# Tuning a minibinder against a YhbY family protein

The target, a YhbY family RNA-binding protein from a Pseudomonadota bacterium: MIFDAATKKRLRADAHQIKPVVMIGQQGHTAAVAAAIDEALVDHELIKVRLRGIERDRRKNVMADICRDLDAEFVALIGTVATLYRARPKKDD

The starting binder, 86 residues long: MSDEEQALALLRALEASRSSDPAEHSRLFFAIPRLAAREPPEKGIRIVERGMRVLAASEHVYTREDYEALVGEYERYLARLQRRAQ

Predicted complex (target, then binder):
């Protein structure tokens, strides 16, 4: 799903109040990291993730790979903080 | 292809795989419980339980930390499905 510019701007504004809930270390895209991010997306839908020890030119690709694997939207990457979104499954209807 | 059929196809691919490459397996293992969660709970539970057996057979592919994370992932989805089934 591709979000339009207005939707991304609103998500970035909503994310401003959020503290990072997952940290990605030098090992990058591990199963442990992916599981933590998946759980956070189930709990919150909109989250921030901090990257530490990952070179600047690799950060975007690491996050893109994680988002692809988790079917999540990669909303923004500002410095060492990525903003991710994934809608929770529909409730009972 | 339905979500169930897709999840079962991924499980068969993992069962048939001779690879020891965790990257090849991780994408498939993460997709399965999300697909199961979209099914009626009783069916989703069966899919996740089969996934847990396949994951256990794949333990040698992963570090202990990553293996435990994947097991935890499956356990959380199983618990959520069990609550929906009540």
């Amino acid at each position: 799903m591709i979000f339009d510019a207005a939707t991304k701007k609103r998500l970035r504004a909503d994310a401003h109040q959020i503290k990072p809930v997952v940290m990605i270390g030098q090992q990058g895209h591990t199963a442990a990291v992916a599981a933590a991010i998946d759980e956070a997306l189930v709990d919150h839908e909109l989250i921030k993730v901090r990257l530490r020890g990952i070179e600047r030119d690799r950060r975007k690709n690491v996050m893109a790979d994680i988002c692809r694997d988790l079917d999540a939207e990669f909303v923004a990457l500002i410095g060492t903080v990525a903003t991710l979104y994934r809608a929770r499954p529909k409730k009972d209807d | 292809m339905s979500d169930e059929e897709q999840a079962l196809a991924l499980l068969r691919a993992l069962e048939a795989s001779r690879s020891s490459d965790p990257a090849e397996h991780s994408r498939l293992f993460f997709a399965i419980p999300r697909l199961a969660a979209r099914e009626p709970p009783e069916k989703g539970i069966r899919i996740v339980e089969r996934g847990m057996r396949v994951l256990a057979a794949s333990e040698h592919v992963y570090t202990r930390e990553d293996y435990e994370a994947l097991v935890g992932e499956y356990e959380r989805y199983l618990a959520r499905l069990q609550r929906r089934a009540q």

The site centres on a helical stretch of the target, where small Ala31, Ala32, Ala34 and Ala35 lead to acidic Asp38 and Glu39. The target's Asp69, Leu70 and Arg86 lie nearby. The binder meets this surface with helices 2 and 4.

Every structure and binding outcome here is computed, not measured. Each trial mutates the running best, initially the starting binder.

## R27W + D66V

Binder Arg27 rests on target Asp69, while Asp66 hydrogen-bonds to the backbone of target Ala31 and Ala32. Is this variant predicted to bind more strongly or more weakly?

More weakly. It has no reliable pose, so the cause is unclear, though both mutations trade charge for hydrophobic bulk.

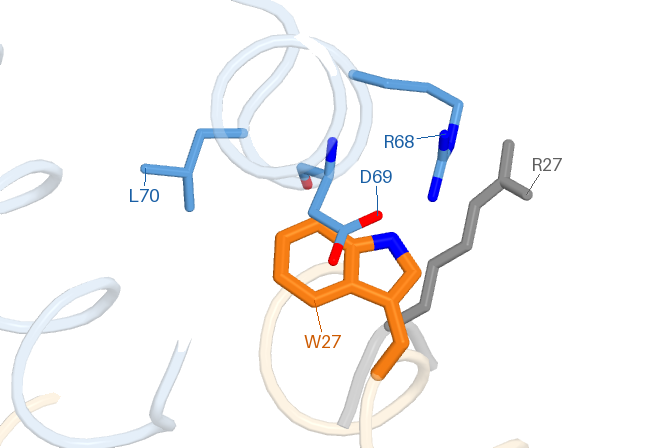
R27W overlaid on the earlier pose near target Arg68, Asp69 and Leu70, with the old side chain gray, the new orange and target residues blue. Here and below, any dashes link polar atoms that lie close in one sampled model; the description keeps to bonds found in a majority of the models.

## R27F + F30V + R34E + R76E

Binder Arg27 touches target Asp69, and Phe30 covers the alanine patch. Arg34 hydrogen-bonds to target Asp69's backbone, and Arg76 salt-bridges to target Glu39. Should these mutations go forward?

No; they are predicted to undermine binding, and the placement becomes uncertain. Glutamates facing an acidic surface are plausible culprits.

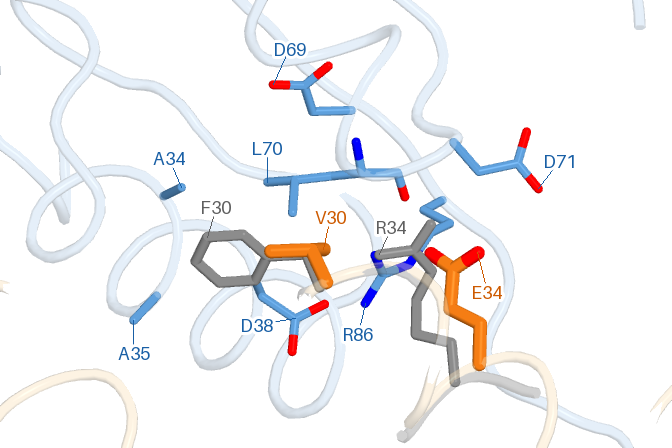
F30V and R34E overlaid on the earlier pose near target Ala34, Ala35, Asp69 and Leu70.

## Q6R + F30L

Binder Gln6 has no lasting target contact; Phe30 touches target Ala31, Ala34, Ala35 and Leu70. Is the pair favourable or unfavourable?

Favourable, by prediction, and it becomes the running best. Leu30 keeps target Ala34 and Ala35, Arg27 gains a salt bridge to target Asp69, and Arg6 stays off the interface. Leucine may let the helices settle differently.

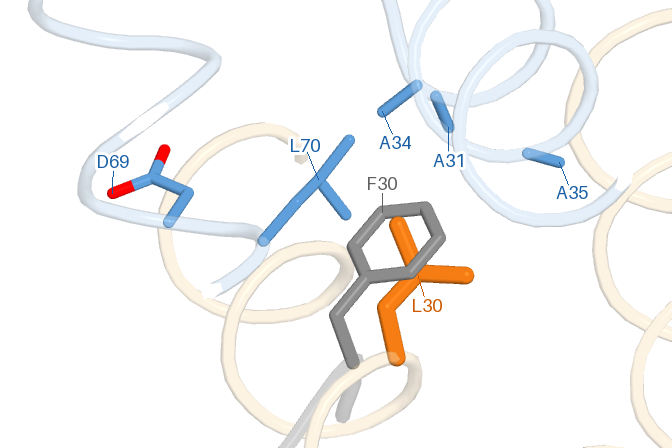
F30L beside target Ala31, Ala34, Ala35 and Leu70.

## R34L + Y77W

Binder Arg34 hydrogen-bonds to target Asp69's backbone, and Tyr77 to target Asp38. Would you expect a stronger binder or a weaker one?

A far weaker one is predicted, with no dependable pose. Leucine's side chain cannot hydrogen-bond and tryptophan lacks tyrosine's hydroxyl, so both links may be lost.

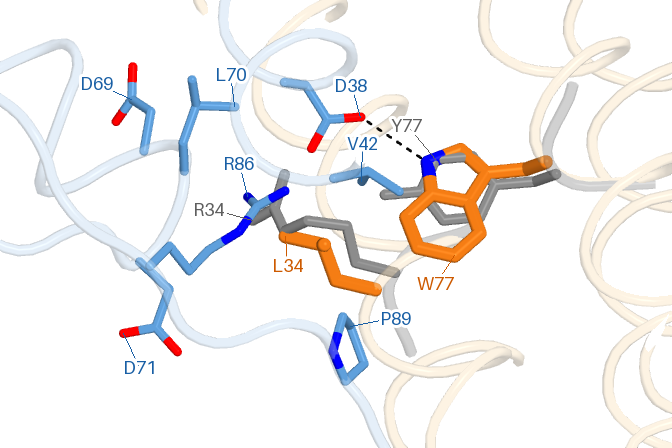
R34L and Y77W near target Asp38, Asp69, Leu70 and Arg86.

## R38Y + Y77L

Binder Arg38 has no consistent partner, while Tyr77 bonds to target Asp38. Does this pair belong in the next round?

No; modelled binding drops sharply and no clear pose emerges. Losing the Tyr77 hydroxyl is again a possible cause.

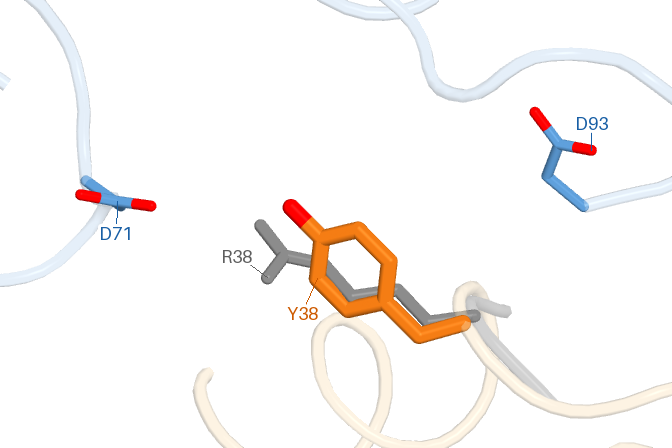
R38Y overlaid on the earlier pose near target Asp71 and Asp93.

## R27P + A37E + L70I + R76L

Binder Arg27 and Arg76 salt-bridge to target Asp69 and Glu39, respectively. Binder Leu70 sits on target Ala31, and Ala37 makes no regular contact. Do these mutations help or hurt?

They hurt predicted binding badly, leaving the complex unresolved. Neither salt bridge can survive, and proline may also distort helix 2.

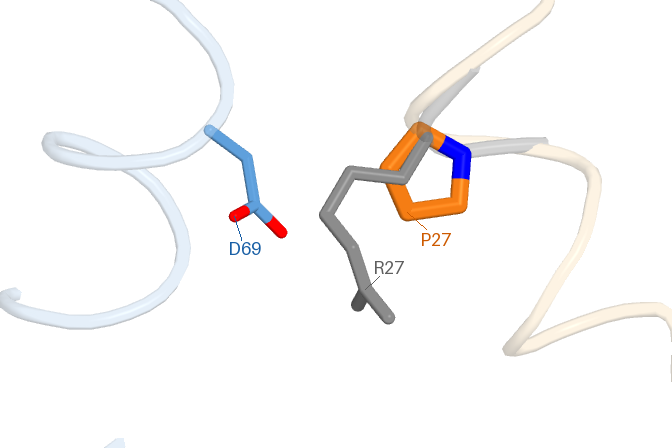
R27P overlaid on the earlier pose beside target Asp69.

## S20R + L28K

Neither binder Ser20, in a loop, nor Leu28, in helix 2, consistently touches the target. Stronger or weaker than the running best?

Stronger, in the model, so both are kept. Neither new residue engages the target, though Leu30 gains target Leu70 and Arg80 leaves target Val42. The contacts offer no clear explanation; added positive charge might suit the acidic site.

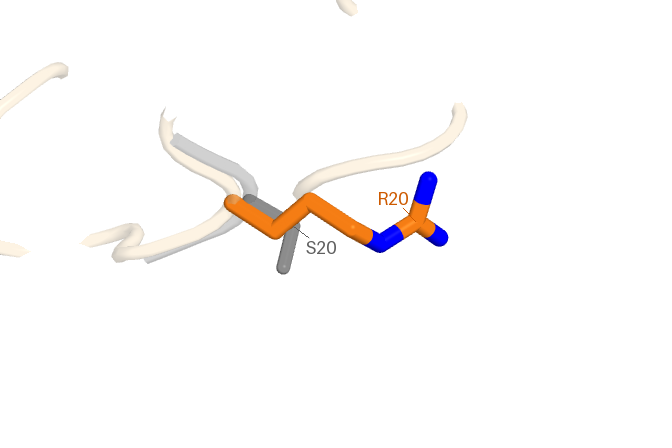
S20R, with no target residue close enough to draw.

## R34Y + E65Y

Binder Arg34 bonds to target Asp69's backbone and lies against target Leu70; Glu65 touches target Ala32. Should these tyrosines advance?

No; predicted binding falls steeply. Tyr65 still touches target Ala32, but Tyr34 turns to target Arg86, Ala87 and Pro89. These contacts apparently cannot replace the old backbone link.

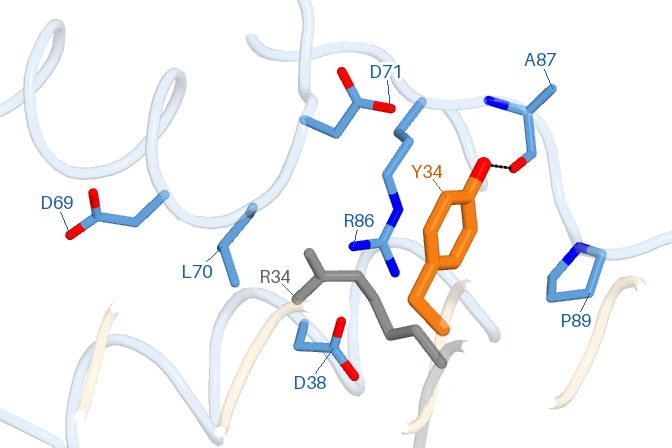
R34Y among target Asp69, Leu70, Arg86, Ala87 and Pro89.

## R34G + R38I + E65Q + D66I

Binder Arg34 holds target Asp69's backbone, and Arg38 now touches target Pro89. Glu65 and Asp66 both meet target Ala32. Is this set favourable?

It is computed to be strongly unfavourable, with no settled pose. Losing Arg34 may matter, but four simultaneous mutations obscure the cause.

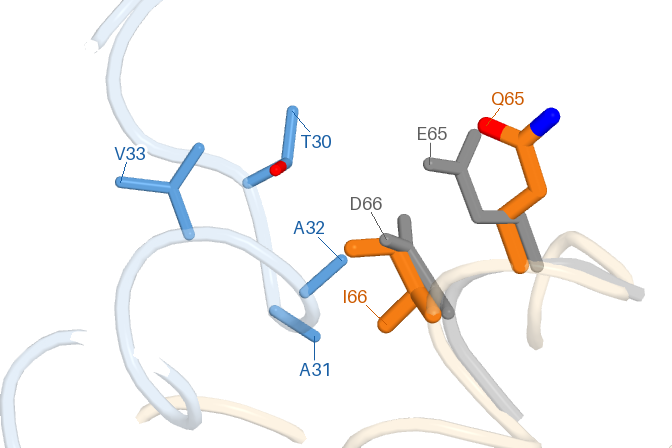
D66I and E65Q overlaid on the earlier pose near target Thr30, Ala31 and Ala32.

## A69E + R84L

Binder Ala69 nestles against target Ala32, while Arg84 has no stable contact. Is the result a tighter binder or a looser one?

Much looser, the prediction says, and the docking is uncertain. Glutamate may be too large and charged for this close approach.

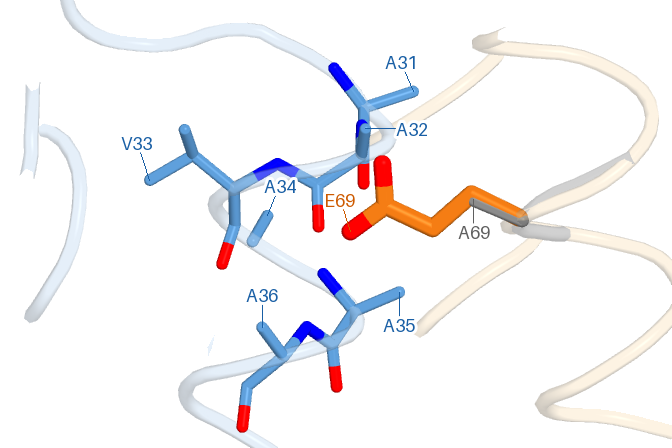
A69E overlaid on the earlier pose near target Ala31, Ala32 and Ala35.

## R34K + D66N

Binder Arg34 and Asp66 hydrogen-bond to the target backbone at Asp69 and Ala32, respectively. Are these conservative swaps worth keeping?

No; they seem to undermine modelled binding severely, and no trustworthy pose remains. Lysine keeps the charge, so arginine's reach and hydrogen-bonding geometry may matter, although D66N could also contribute.

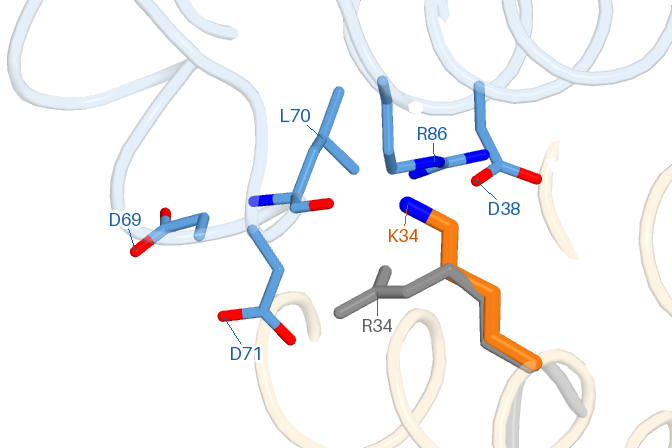
R34K overlaid on the earlier pose near target Asp69, Leu70 and Arg86.

## L70E + R84H

Binder Leu70 covers target Ala31; Arg84 has no steady partner. Favourable or unfavourable?

Very unfavourable by prediction, without a well-defined pose. Burying a carboxylate against alanine's methyl group would probably be costly.

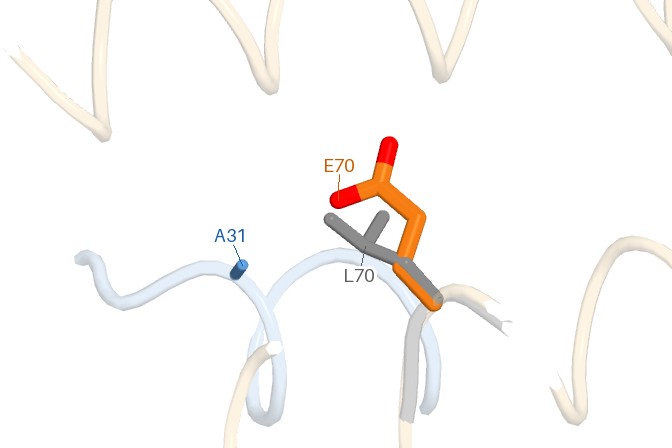
L70E overlaid on the earlier pose beside target Ala31.

## S26F + E73L

Binder Ser26 only grazes target Ala31. Glu73 touches target Ala35 and Asp38, with its negative charge close to Asp38 and Glu39. Does binding strengthen or weaken?

It is predicted to strengthen, making this the running best. Phe26 spreads over target His29, Thr30 and Ala31, and Leu73 lies against target Ala35, Asp38 and Glu39. Arg34 adds a bond to target Leu70's backbone. Extra packing and relief of repulsion may both help.

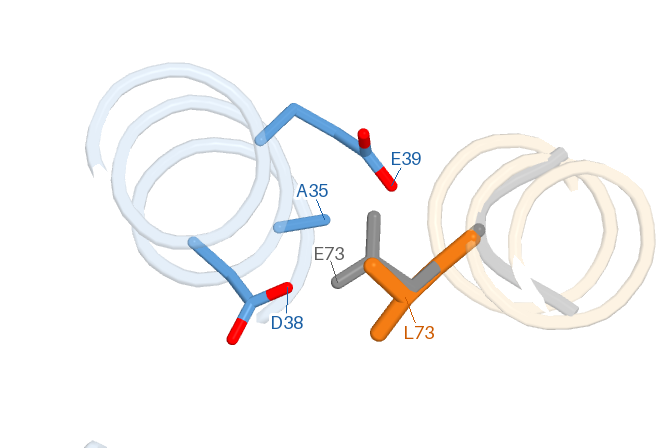
E73L beside target Ala35, Asp38 and Glu39.

## F26Y + L70N

Binder Phe26 covers target His29 through Ala31, and binder Leu70 also presses on Ala31. Should this pair go forward?

No; computed binding is far weaker. Tyr26 hydrogen-bonds to target His29, but Asn70 hardly reaches target Ala31, and Arg34 loses its newest backbone bond. One added polar link seems poor compensation for the lost packing.

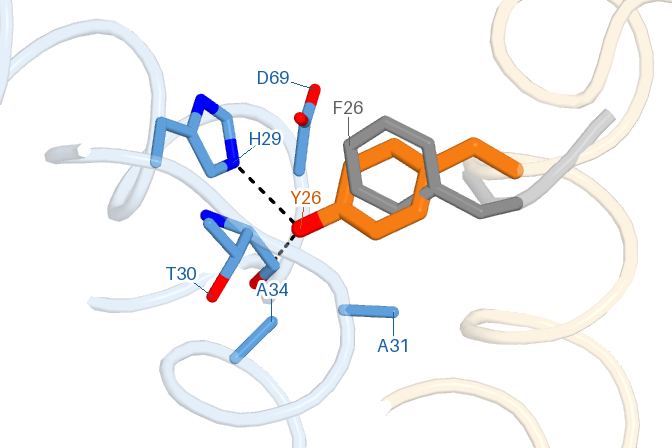
F26Y near target His29, Thr30, Ala31 and Ala34.

## D66E + Y77R

Binder Asp66 bonds to target Ala32's backbone, while Tyr77 both bonds to and leans on target Asp38. Are the mutations helpful or harmful?

Very harmful to predicted binding, with no convincing pose. Arginine could pair with aspartate, but may not replace the ring's fit; the longer Glu66 may also crowd the target.

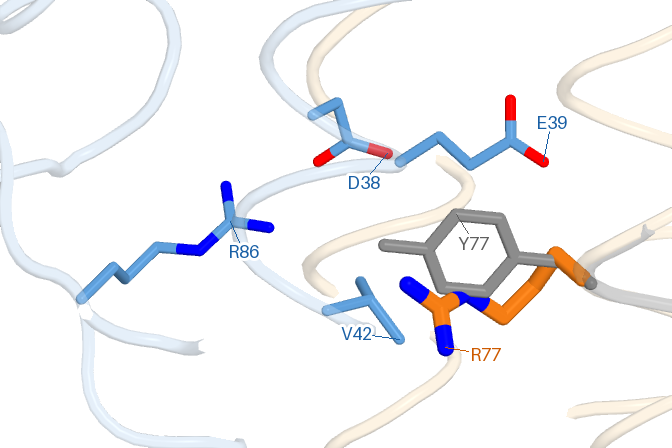
Y77R overlaid on the earlier pose near target Asp38, Glu39 and Val42.

## F26L + D66G + A69S + L73M

Binder Phe26 covers target His29 through Ala31, Asp66 and Ala69 meet target Ala32, and Leu73 spans target Ala35, Asp38 and Glu39. A stronger binder or a weaker one?

A stronger one is predicted, and all four are kept. Leu26 retains target Ala31, Ser69 retains Ala32, and Met73 retains Ala35 and Asp38. Gly66 only brushes the target, and Arg27's salt bridge disappears. The contacts do not explain the gain, though less bulk at 66 may ease the fit.

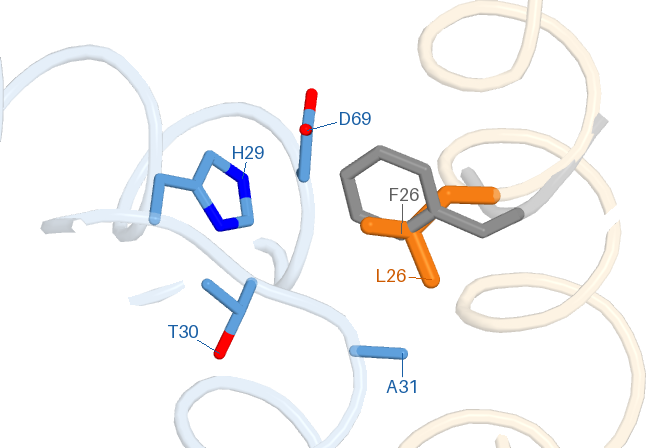
F26L near target His29, Thr30 and Ala31.

## L26Y + R76Y

Binder Leu26 touches target Ala31, and Arg76 salt-bridges to target Glu39. Do these mutations merit another round?

No; modelled binding suffers greatly and the pose is uncertain. Tyrosine cannot form that salt bridge, and it may fit poorly at 26, where it has appeared only in weaker predicted binders.

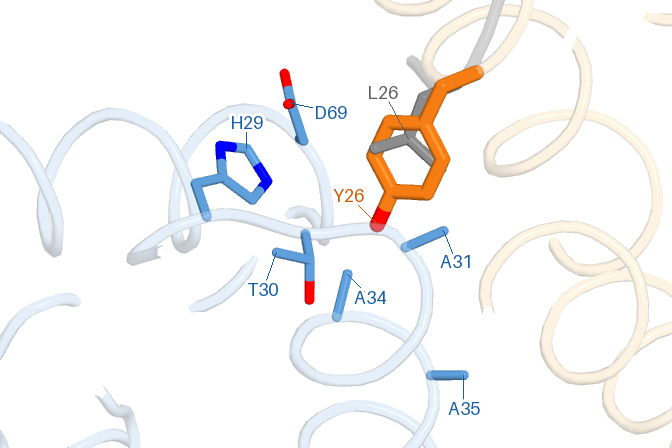
L26Y overlaid on the earlier pose near target His29, Ala31 and Ala34.

## The final design

The overall best comes from the F26L + D66G + A69S + L73M trial: MSDEERALALLRALEASRSRDPAEHLRKFLAIPRLAAREPPEKGIRIVERGMRVLAASEHVYTREGYESLVGMYERYLARLQRRAQ

It carries Q6R + S20R + S26L + L28K + F30L + D66G + A69S + E73M. Its interface is modelled with confidence, and its predicted binding is far better than the start's.

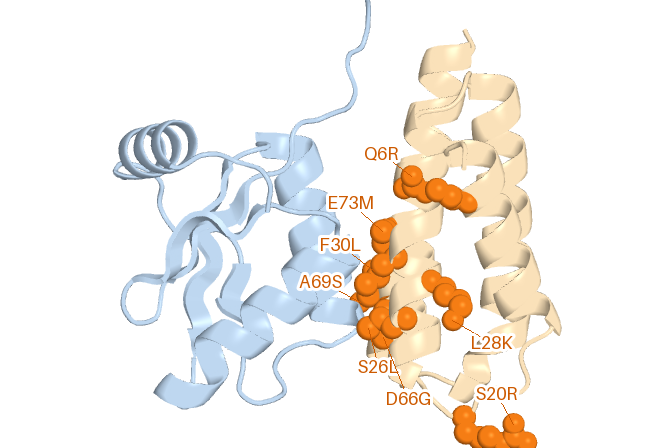
The final complex, with the target pale blue, the binder pale orange and side chains that differ from the start as orange spheres.

## What this target wants

Every trial combines mutations, so individual preferences are inferences. Over the target's alanine patch, the predictions favor hydrophobic binder residues: leucine at 30 and 70, leucine or phenylalanine at 26, and methionine or leucine in place of glutamate at 73. Opposite target Ala32, they favor small residues, such as glycine at 66 and serine or alanine at 69.

Around that patch, they favor keeping Arg34 for the backbone of target Asp69 and Leu70, Arg76 for target Glu39, and Tyr77 for target Asp38. Binder Arg27 also stays against target Asp69, and Arg38 ends up salt-bridged to target Asp71. Every variant replacing one of these five is predicted to bind worse.

The predictions argue against polar residues at binder position 70, tyrosine at 26, larger side chains at 66 and 69, and new negative charge facing this acidic site.